User: The target is an ATP-binding protein from Streptomyces: MAHGPRAPREARRIARGVLEEAWRVGGETVDAMLLVVSELVTNAVEHARPHLSLRLHREHADRRIWISLTDGGPAAREGAWTASCAADEHGRGMAVIAALSAAHGTSTHPDGRATHWACLRTPA

The starting design is a 67-residue minibinder: MRRRRRDITVEIPLDALLNFENRGRLYRAVLIYAVWGEDYSEEERREIIRRVLREQGREYERFLRRR

Backbone model:
Amino acid sequence: MAHGPRAPREARRIARGVLEEAWRVGGETVDAMLLVVSELVTNAVEHARPHLSLRLHREHADRRIWISLTDGGPAAREGAWTASCAADEHGRGMAVIAALSAAHGTSTHPDGRATHWACLRTPA
Amino acid sequence: MRRRRRDITVEIPLDALLNFENRGRLYRAVLIYAVWGEDYSEEERREIIRRVLREQGREYERFLRRR
Repeated sequence: MAHGPRAPREARRIARGVLEEAWRVGGETVDAMLLVVSELVTNAVEHARPHLSLRLHREHADRRIWISLTDGGPAAREGAWTASCAADEHGRGMAVIAALSAAHGTSTHPDGRATHWACLRTPA
Repeated sequence: MRRRRRDITVEIPLDALLNFENRGRLYRAVLIYAVWGEDYSEEERREIIRRVLREQGREYERFLRRR
């Protein structure tokens, strides 16, 4: 089994509690958001340096939720294992994020960190 | 308007979630913040928080024993 990192699973678990329990986001919408969380975190675990921070931001008036993951920037050198998986999975993960979100992108910070974000709409 | 809904940001340091000793405390804090920012009645807030804390109670007790 190539990868089974605990970080995506734990990130999904806490995000579900926030989105579903605290914010009462509907089930189908929550599933899409959790898939975005999983893809963002998986990409960072496989390709980026620590430390990882997940942000969930809710805009009530505009009915939007922003999901972002900040990491320590690209790993300087990837092991053969990670590099092999990264090319295929990175492309698929971004396609999933693009399909599920109203907008998405990546910002780099002067200190080398990177933030990867997606915006999804919530129903009225 | 009597009550205002606020935009809410919840930040989750994932490195801390992978450290089991911090995980329960972080999860609780994150959920309390998320619930507190919503326009719930006090009763609704208590019910949501109670449900979440019940799920986390076993992990929290193990965390306390290790301290």

How does it sit on the target?

Reply: The binder's strand, I8 to I12, pairs backbone to backbone with the target strand running from L54 to R58. The binder's helices cover a mostly nonpolar patch formed by target I14, V18, A22 and W23. Around it, binder R23, E38, R51 and E59 form salt bridges with target E10, R58, E21 and R13, respectively. All structures and binding effects here are computed estimates, with no experimental test behind them.

User: What does L18F do in the first trial?

Reply: Binder L18, in the first helix, rests against target R6 and A7. The replacement is computed to be favorable, and this design becomes the incumbent, the one later replacements build on. F18 keeps the contact with target A7 and reaches H3 instead of R6. The broader ring probably fits this surface near the target's N-terminus better.

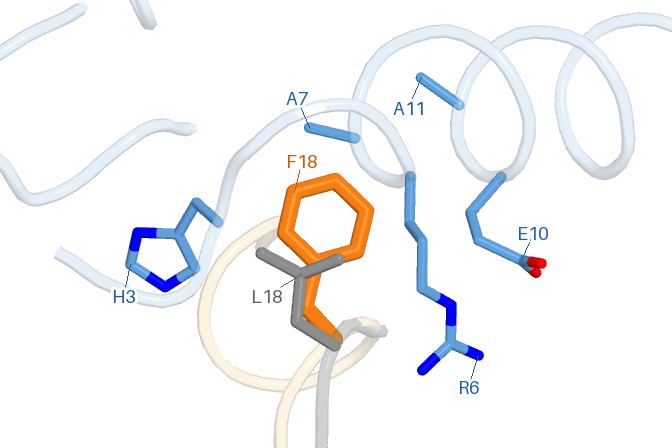
Binder L18F beside target H3, R6, A7 and E10, with the old side chain gray, the new one orange and target residues blue. The close-ups each come from a single predicted structure, whose polar contacts are dashed; the description keeps to bonds found in a majority of the models.

User: What about D7Y with E38L?

Reply: Both sit in binder loops. D7 touches target R58 and E59 and hydrogen-bonds to the H60 backbone, while E38 lies against target W23, pairs with R58 and hydrogen-bonds to H60. The combination is predicted to be severely damaging and is dropped. Y7 touches target H57 and E59, and L38 keeps only W23. Nonpolar contact apparently cannot make up for the lost salt bridge and hydrogen bonds, though neither replacement is isolated.

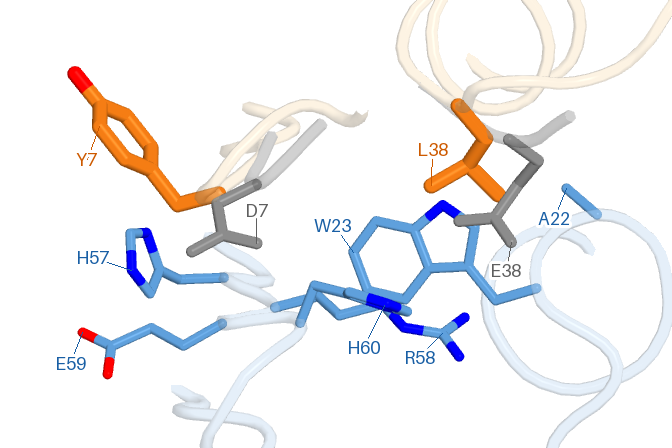
Binder D7Y and E38L with target W23, H57, R58, E59 and H60.

User: How does V10A fare?

Reply: Binder V10, in the strand, meets target V18 and W23 and shares a backbone hydrogen bond with L56. The variant underperforms in silico, so valine stays. Alanine keeps the same partners, but its lone methyl group likely fills the space between them less completely.

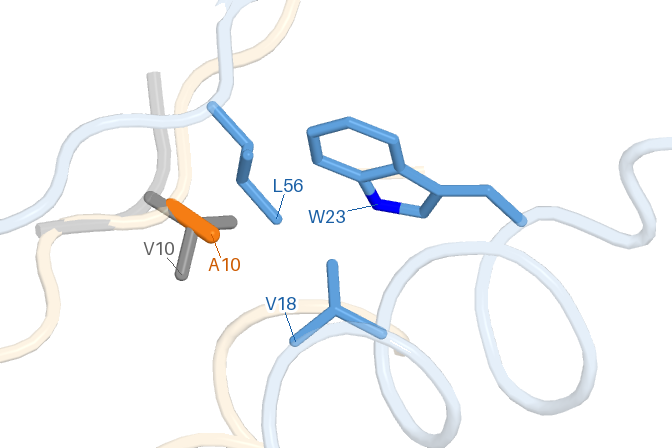
Binder V10A with target V18, W23 and L56.

User: And L17F together with A34L?

Reply: Binder L17, in the first helix, touches target E10. A34, in the second, touches target V18 and hydrogen-bonds through its backbone to W23. This is a far poorer predicted binder, and the incumbent stands. No reliable bound arrangement emerges, so the new contacts are unknown. Both side chains grow, which makes crowding plausible at either site.

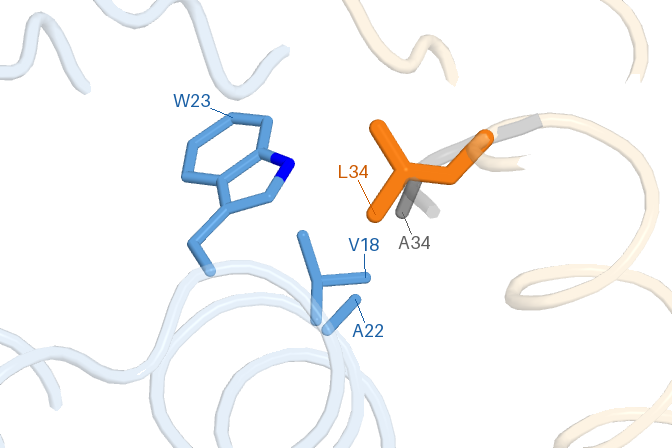
Binder A34L with target V18, A22 and W23.

User: What happens with D15S?

Reply: Binder D15, in the first helix, lies against target H51 and hydrogen-bonds to it and to the L52 backbone. The replacement is computed to be unfavorable and is not kept. Serine still touches target H51 and bonds to L52, now through its backbone too, but loses the H51 hydrogen bond. A carboxylate may suit this histidine better than a short hydroxyl side chain.

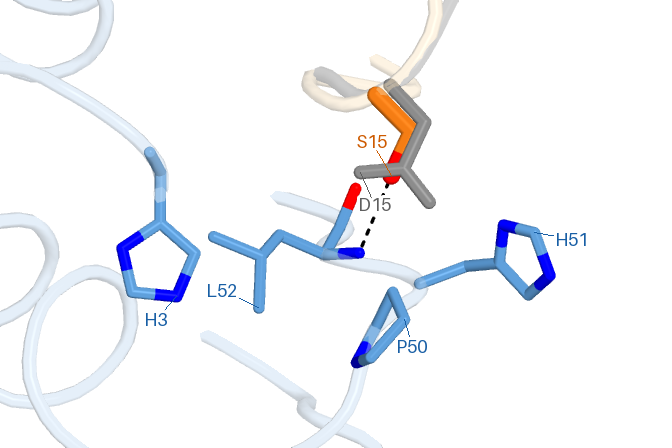
Binder D15S with target H3, P50, H51 and L52.

User: Suppose F18L is combined with E59K?

Reply: Binder F18 touches target H3 and A7, and binder E59, in the third helix, pairs with target R13. The variant is a poorer predicted binder, so neither replacement is retained. L18 touches target H3, R6, A7 and E10, while K59 finds no lasting partner. Undoing the earlier phenylalanine gain and reversing a charge near an arginine could both contribute.

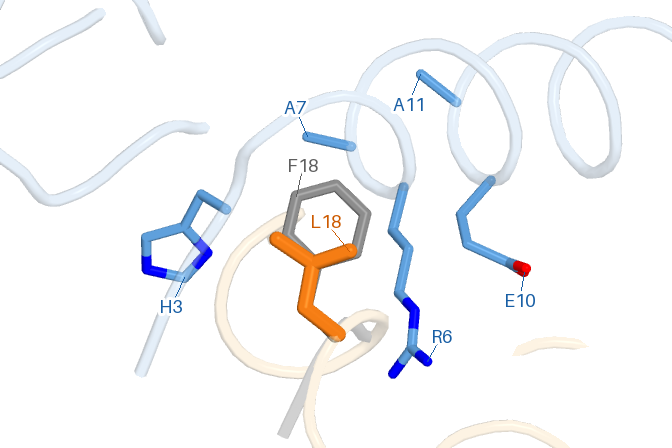
Binder F18L with target H3, R6, A7 and E10.

User: What about D15E with E59D?

Reply: Binder D15 bonds to target H51 and L52, and binder E59 has its salt bridge to target R13. The pair underperforms in silico, leaving the incumbent unchanged. E15 touches target H3, H51 and L52 and keeps the L52 hydrogen bond, but not the one to H51. D59 has no stable contact, perhaps because aspartate is too short to reach the arginine.

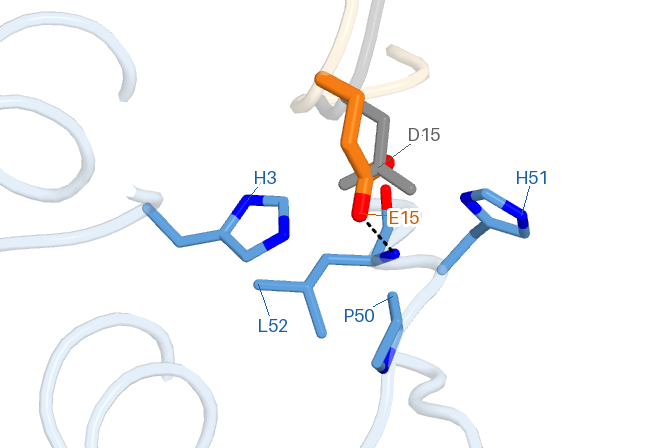
Binder D15E with target H3, P50, H51 and L52.

User: And D15E with R5T?

Reply: Binder R5, in the opening loop, leans on target H60, while D15 again starts out bonded to target H51 and L52. This pair outperforms the incumbent in silico, and both replacements join F18. T5 still touches target H60, and E15 touches H51 and bonds to the L52 backbone. Elsewhere, binder V10 gains contact with target L56, and binder E38 settles against target R58. Since D15E appears in pairs with opposite outcomes, its partner likely matters. Removing a positive charge from the arginine-rich loop may help, though R5T is not tested alone.

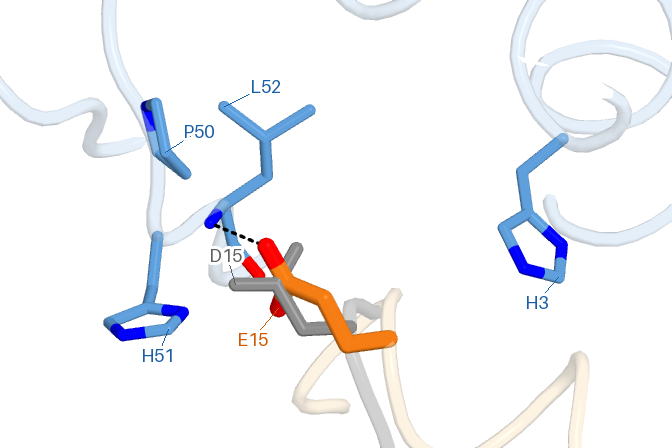
Binder D15E near target H3, P50, H51 and L52.

User: What do I12W and I48N do?

Reply: Binder I12, in the strand, nestles against target I14 and L54 and pairs with the L54 backbone. I48, in the third helix, touches target E21. The combination is computed to be strongly unfavorable and is discarded. W12 keeps its partners and adds target L56, while N48 loses steady contact. The bulky ring may strain the strand pairing, or asparagine may weaken the helix's nonpolar packing.

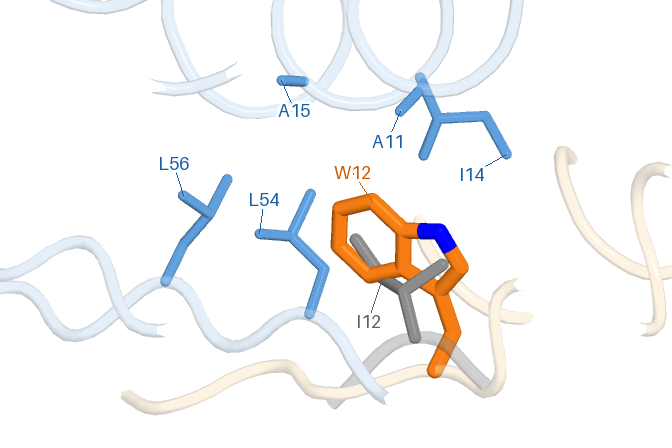
Binder I12W with target A11, I14, L54 and L56.

User: How about T9S with E15H?

Reply: Binder T9, in the strand, lies across target R55 and H57 and hydrogen-bonds to H57. E15 touches target H51 and bonds to the L52 backbone. The result is a much poorer predicted binder and is set aside. S9 hydrogen-bonds to target R55 and H57 but no longer packs against them, and H15 keeps only H51. Losing threonine's methyl group, the carboxylate, or both could explain it.

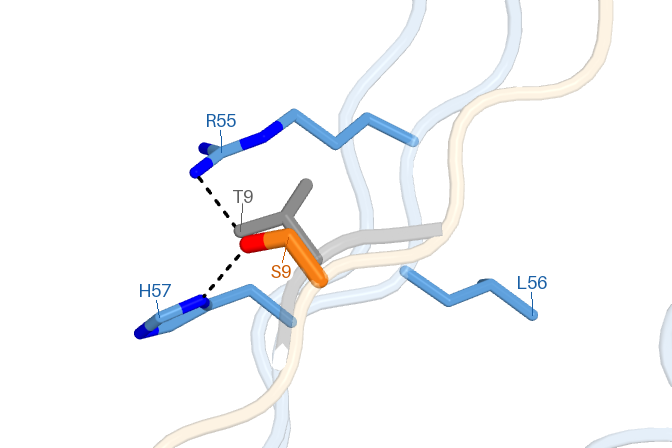
Binder T9S with target R55, L56 and H57.

User: What comes of L31A with V52T?

Reply: Binder L31, in the second helix, only grazes target G17 and V18 in the incumbent, and V52, in the third, rests on target E21. The pair is predicted to be advantageous, and both are carried forward. A31 has no persistent target contact, and T52 just brushes G17 and E21, so their own contacts do not explain the gain. However, binder I48 now reaches target A22, and binder Q56 bonds to the target R13 backbone. Less bulk may let the third helix settle differently.

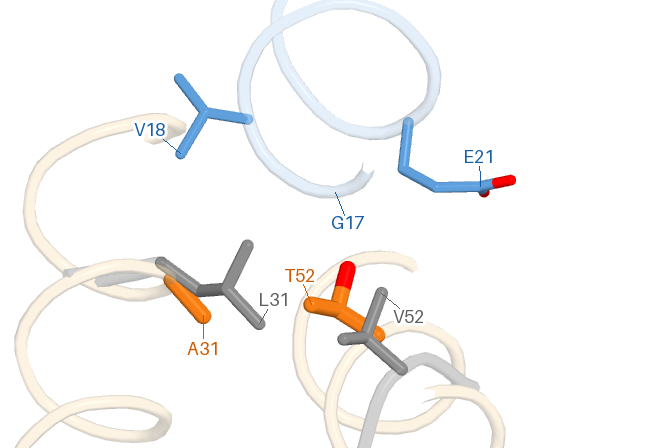
Binder V52T and L31A with target G17, V18 and E21.

User: What does T5K do?

Reply: Binder T5 sits against target H60. The replacement is predicted to be highly damaging, so threonine remains. Lysine also touches H60, but binder T9 and E11 lose packing against target H57 and R55, and binder G37 loses a backbone hydrogen bond to H60. Together with the R5T trial, this suggests that a long, positive side chain is unwelcome here, perhaps because the neighboring target strand already carries arginines.

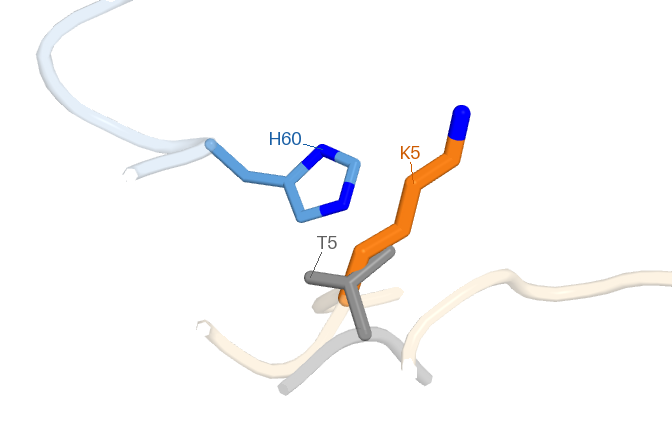
Binder T5K with target H60.

User: And P13I with A31L?

Reply: Binder P13, at the strand's end, lightly contacts target L52 and S53, while A31 has no regular target partner. The variant underperforms by a wide margin in silico and is not adopted. Its placement is too uncertain to read contacts from. Proline may shape the passage from strand to helix, and restoring leucine may undo the earlier repacking, but the effects cannot be separated.

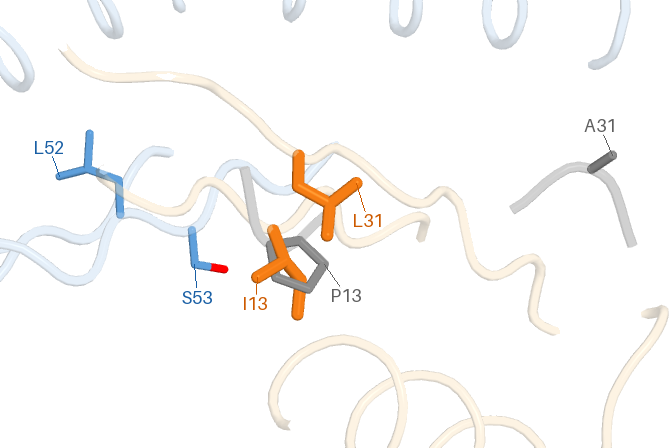
Binder P13I and A31L with target L52 and S53.

User: How do F18K and R51I fare?

Reply: In the incumbent, binder F18 spreads across target M1, H3, R6, A7 and E10. R51, in the third helix, pairs with target E21, though it also lies near the positive R24. The pair is computed to be very unfavorable, and both old residues stay. K18 touches only target M1, and I51 makes no sustained contact. Giving up a broad aromatic contact and a salt bridge probably outweighs any relief from charge repulsion.

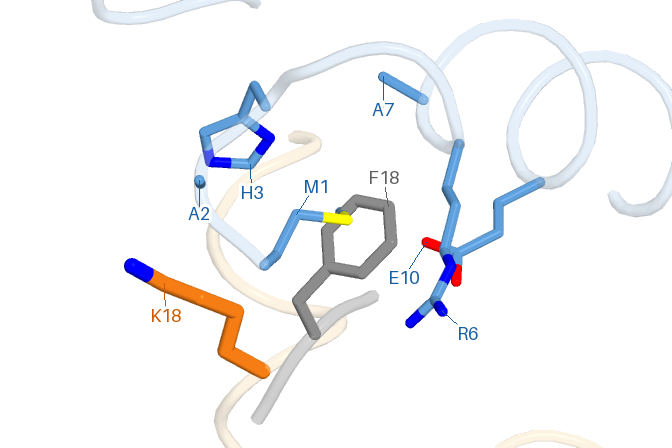
Binder F18K with target M1, H3, R6, A7 and E10.

User: What about V10Q?

Reply: Binder V10 still sits against target V18 and W23, with its backbone paired to L56. The variant is a far poorer predicted binder, so valine is kept. The model cannot place it on the target with confidence. A longer, polar side chain probably lacks room or hydrogen-bond partners here. With alanine also unfavorable, the site appears to need both nonpolar character and enough volume.

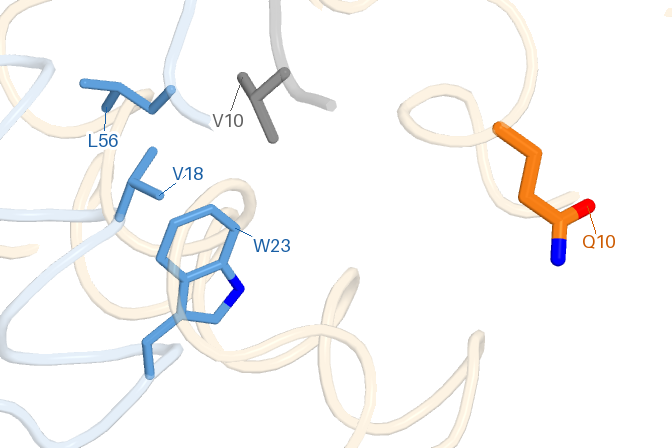
Binder V10Q, laid onto the earlier design's pose, with target V18, W23 and L56.

User: What happens with R6S and Q56D?

Reply: Binder R6, in the opening loop, hydrogen-bonds through its backbone to target H60. Q56, in the third helix, lies against target R13 and bonds to its backbone. The pair underperforms in silico, and the incumbent holds. S6 preserves the H60 bond, but D56 loses its hold on the target, plausibly because aspartate is shorter and cannot donate a hydrogen bond as glutamine does. Salt bridges gained from binder E44 and E59 to target R24 and R13 apparently do not compensate.

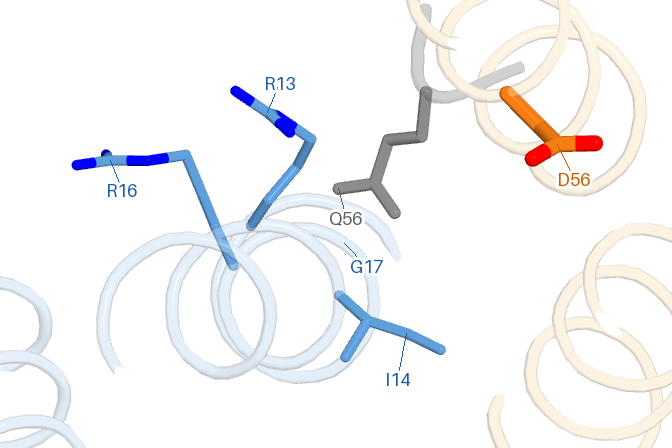
Binder Q56D with target R13, I14, R16 and G17.

User: Which design comes out best overall?

Reply: The one carrying R5T, D15E, L18F, L31A and V52T. It is a far better predicted binder than the start, and its interface is modeled with confidence. Only L18F is shown to help in isolation, since the others arrive in pairs.

Its sequence is: MRRRTRDITVEIPLEALFNFENRGRLYRAVAIYAVWGEDYSEEERREIIRRTLREQGREYERFLRRR

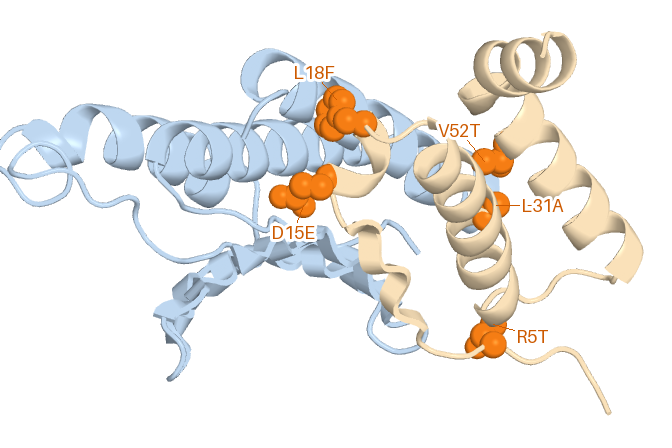
The whole final complex, with the target pale blue, the binder pale orange and side chains that differ from the start as orange spheres.

User: So what does this target want from a binder?

Reply: The predictions favor a binder strand paired with target L54 to R58, with medium-sized, branched nonpolar residues at binder positions 10 and 12 facing target V18, W23, I14 and L54. Binder L14, L17, V30 and A34 extend that packing, and an aromatic ring at 18 covers the target's N-terminal surface.

At the edges, they favor threonine at binder positions 5 and 9, an acidic residue at 15 near target H51, and binder E38, R51 and Q56 facing target R58, E21 and R13. Proline at 13 and a small residue at 31, alongside T52, also belong to the preferred design. Much of this evidence comes from paired replacements, so individual preferences are tentative.

They argue against lysine at binder position 5, a smaller or polar residue at 10, and, less certainly, added bulk at 12, 17 or 34 or nonpolar substitutes for the salt bridges at 38 and 51.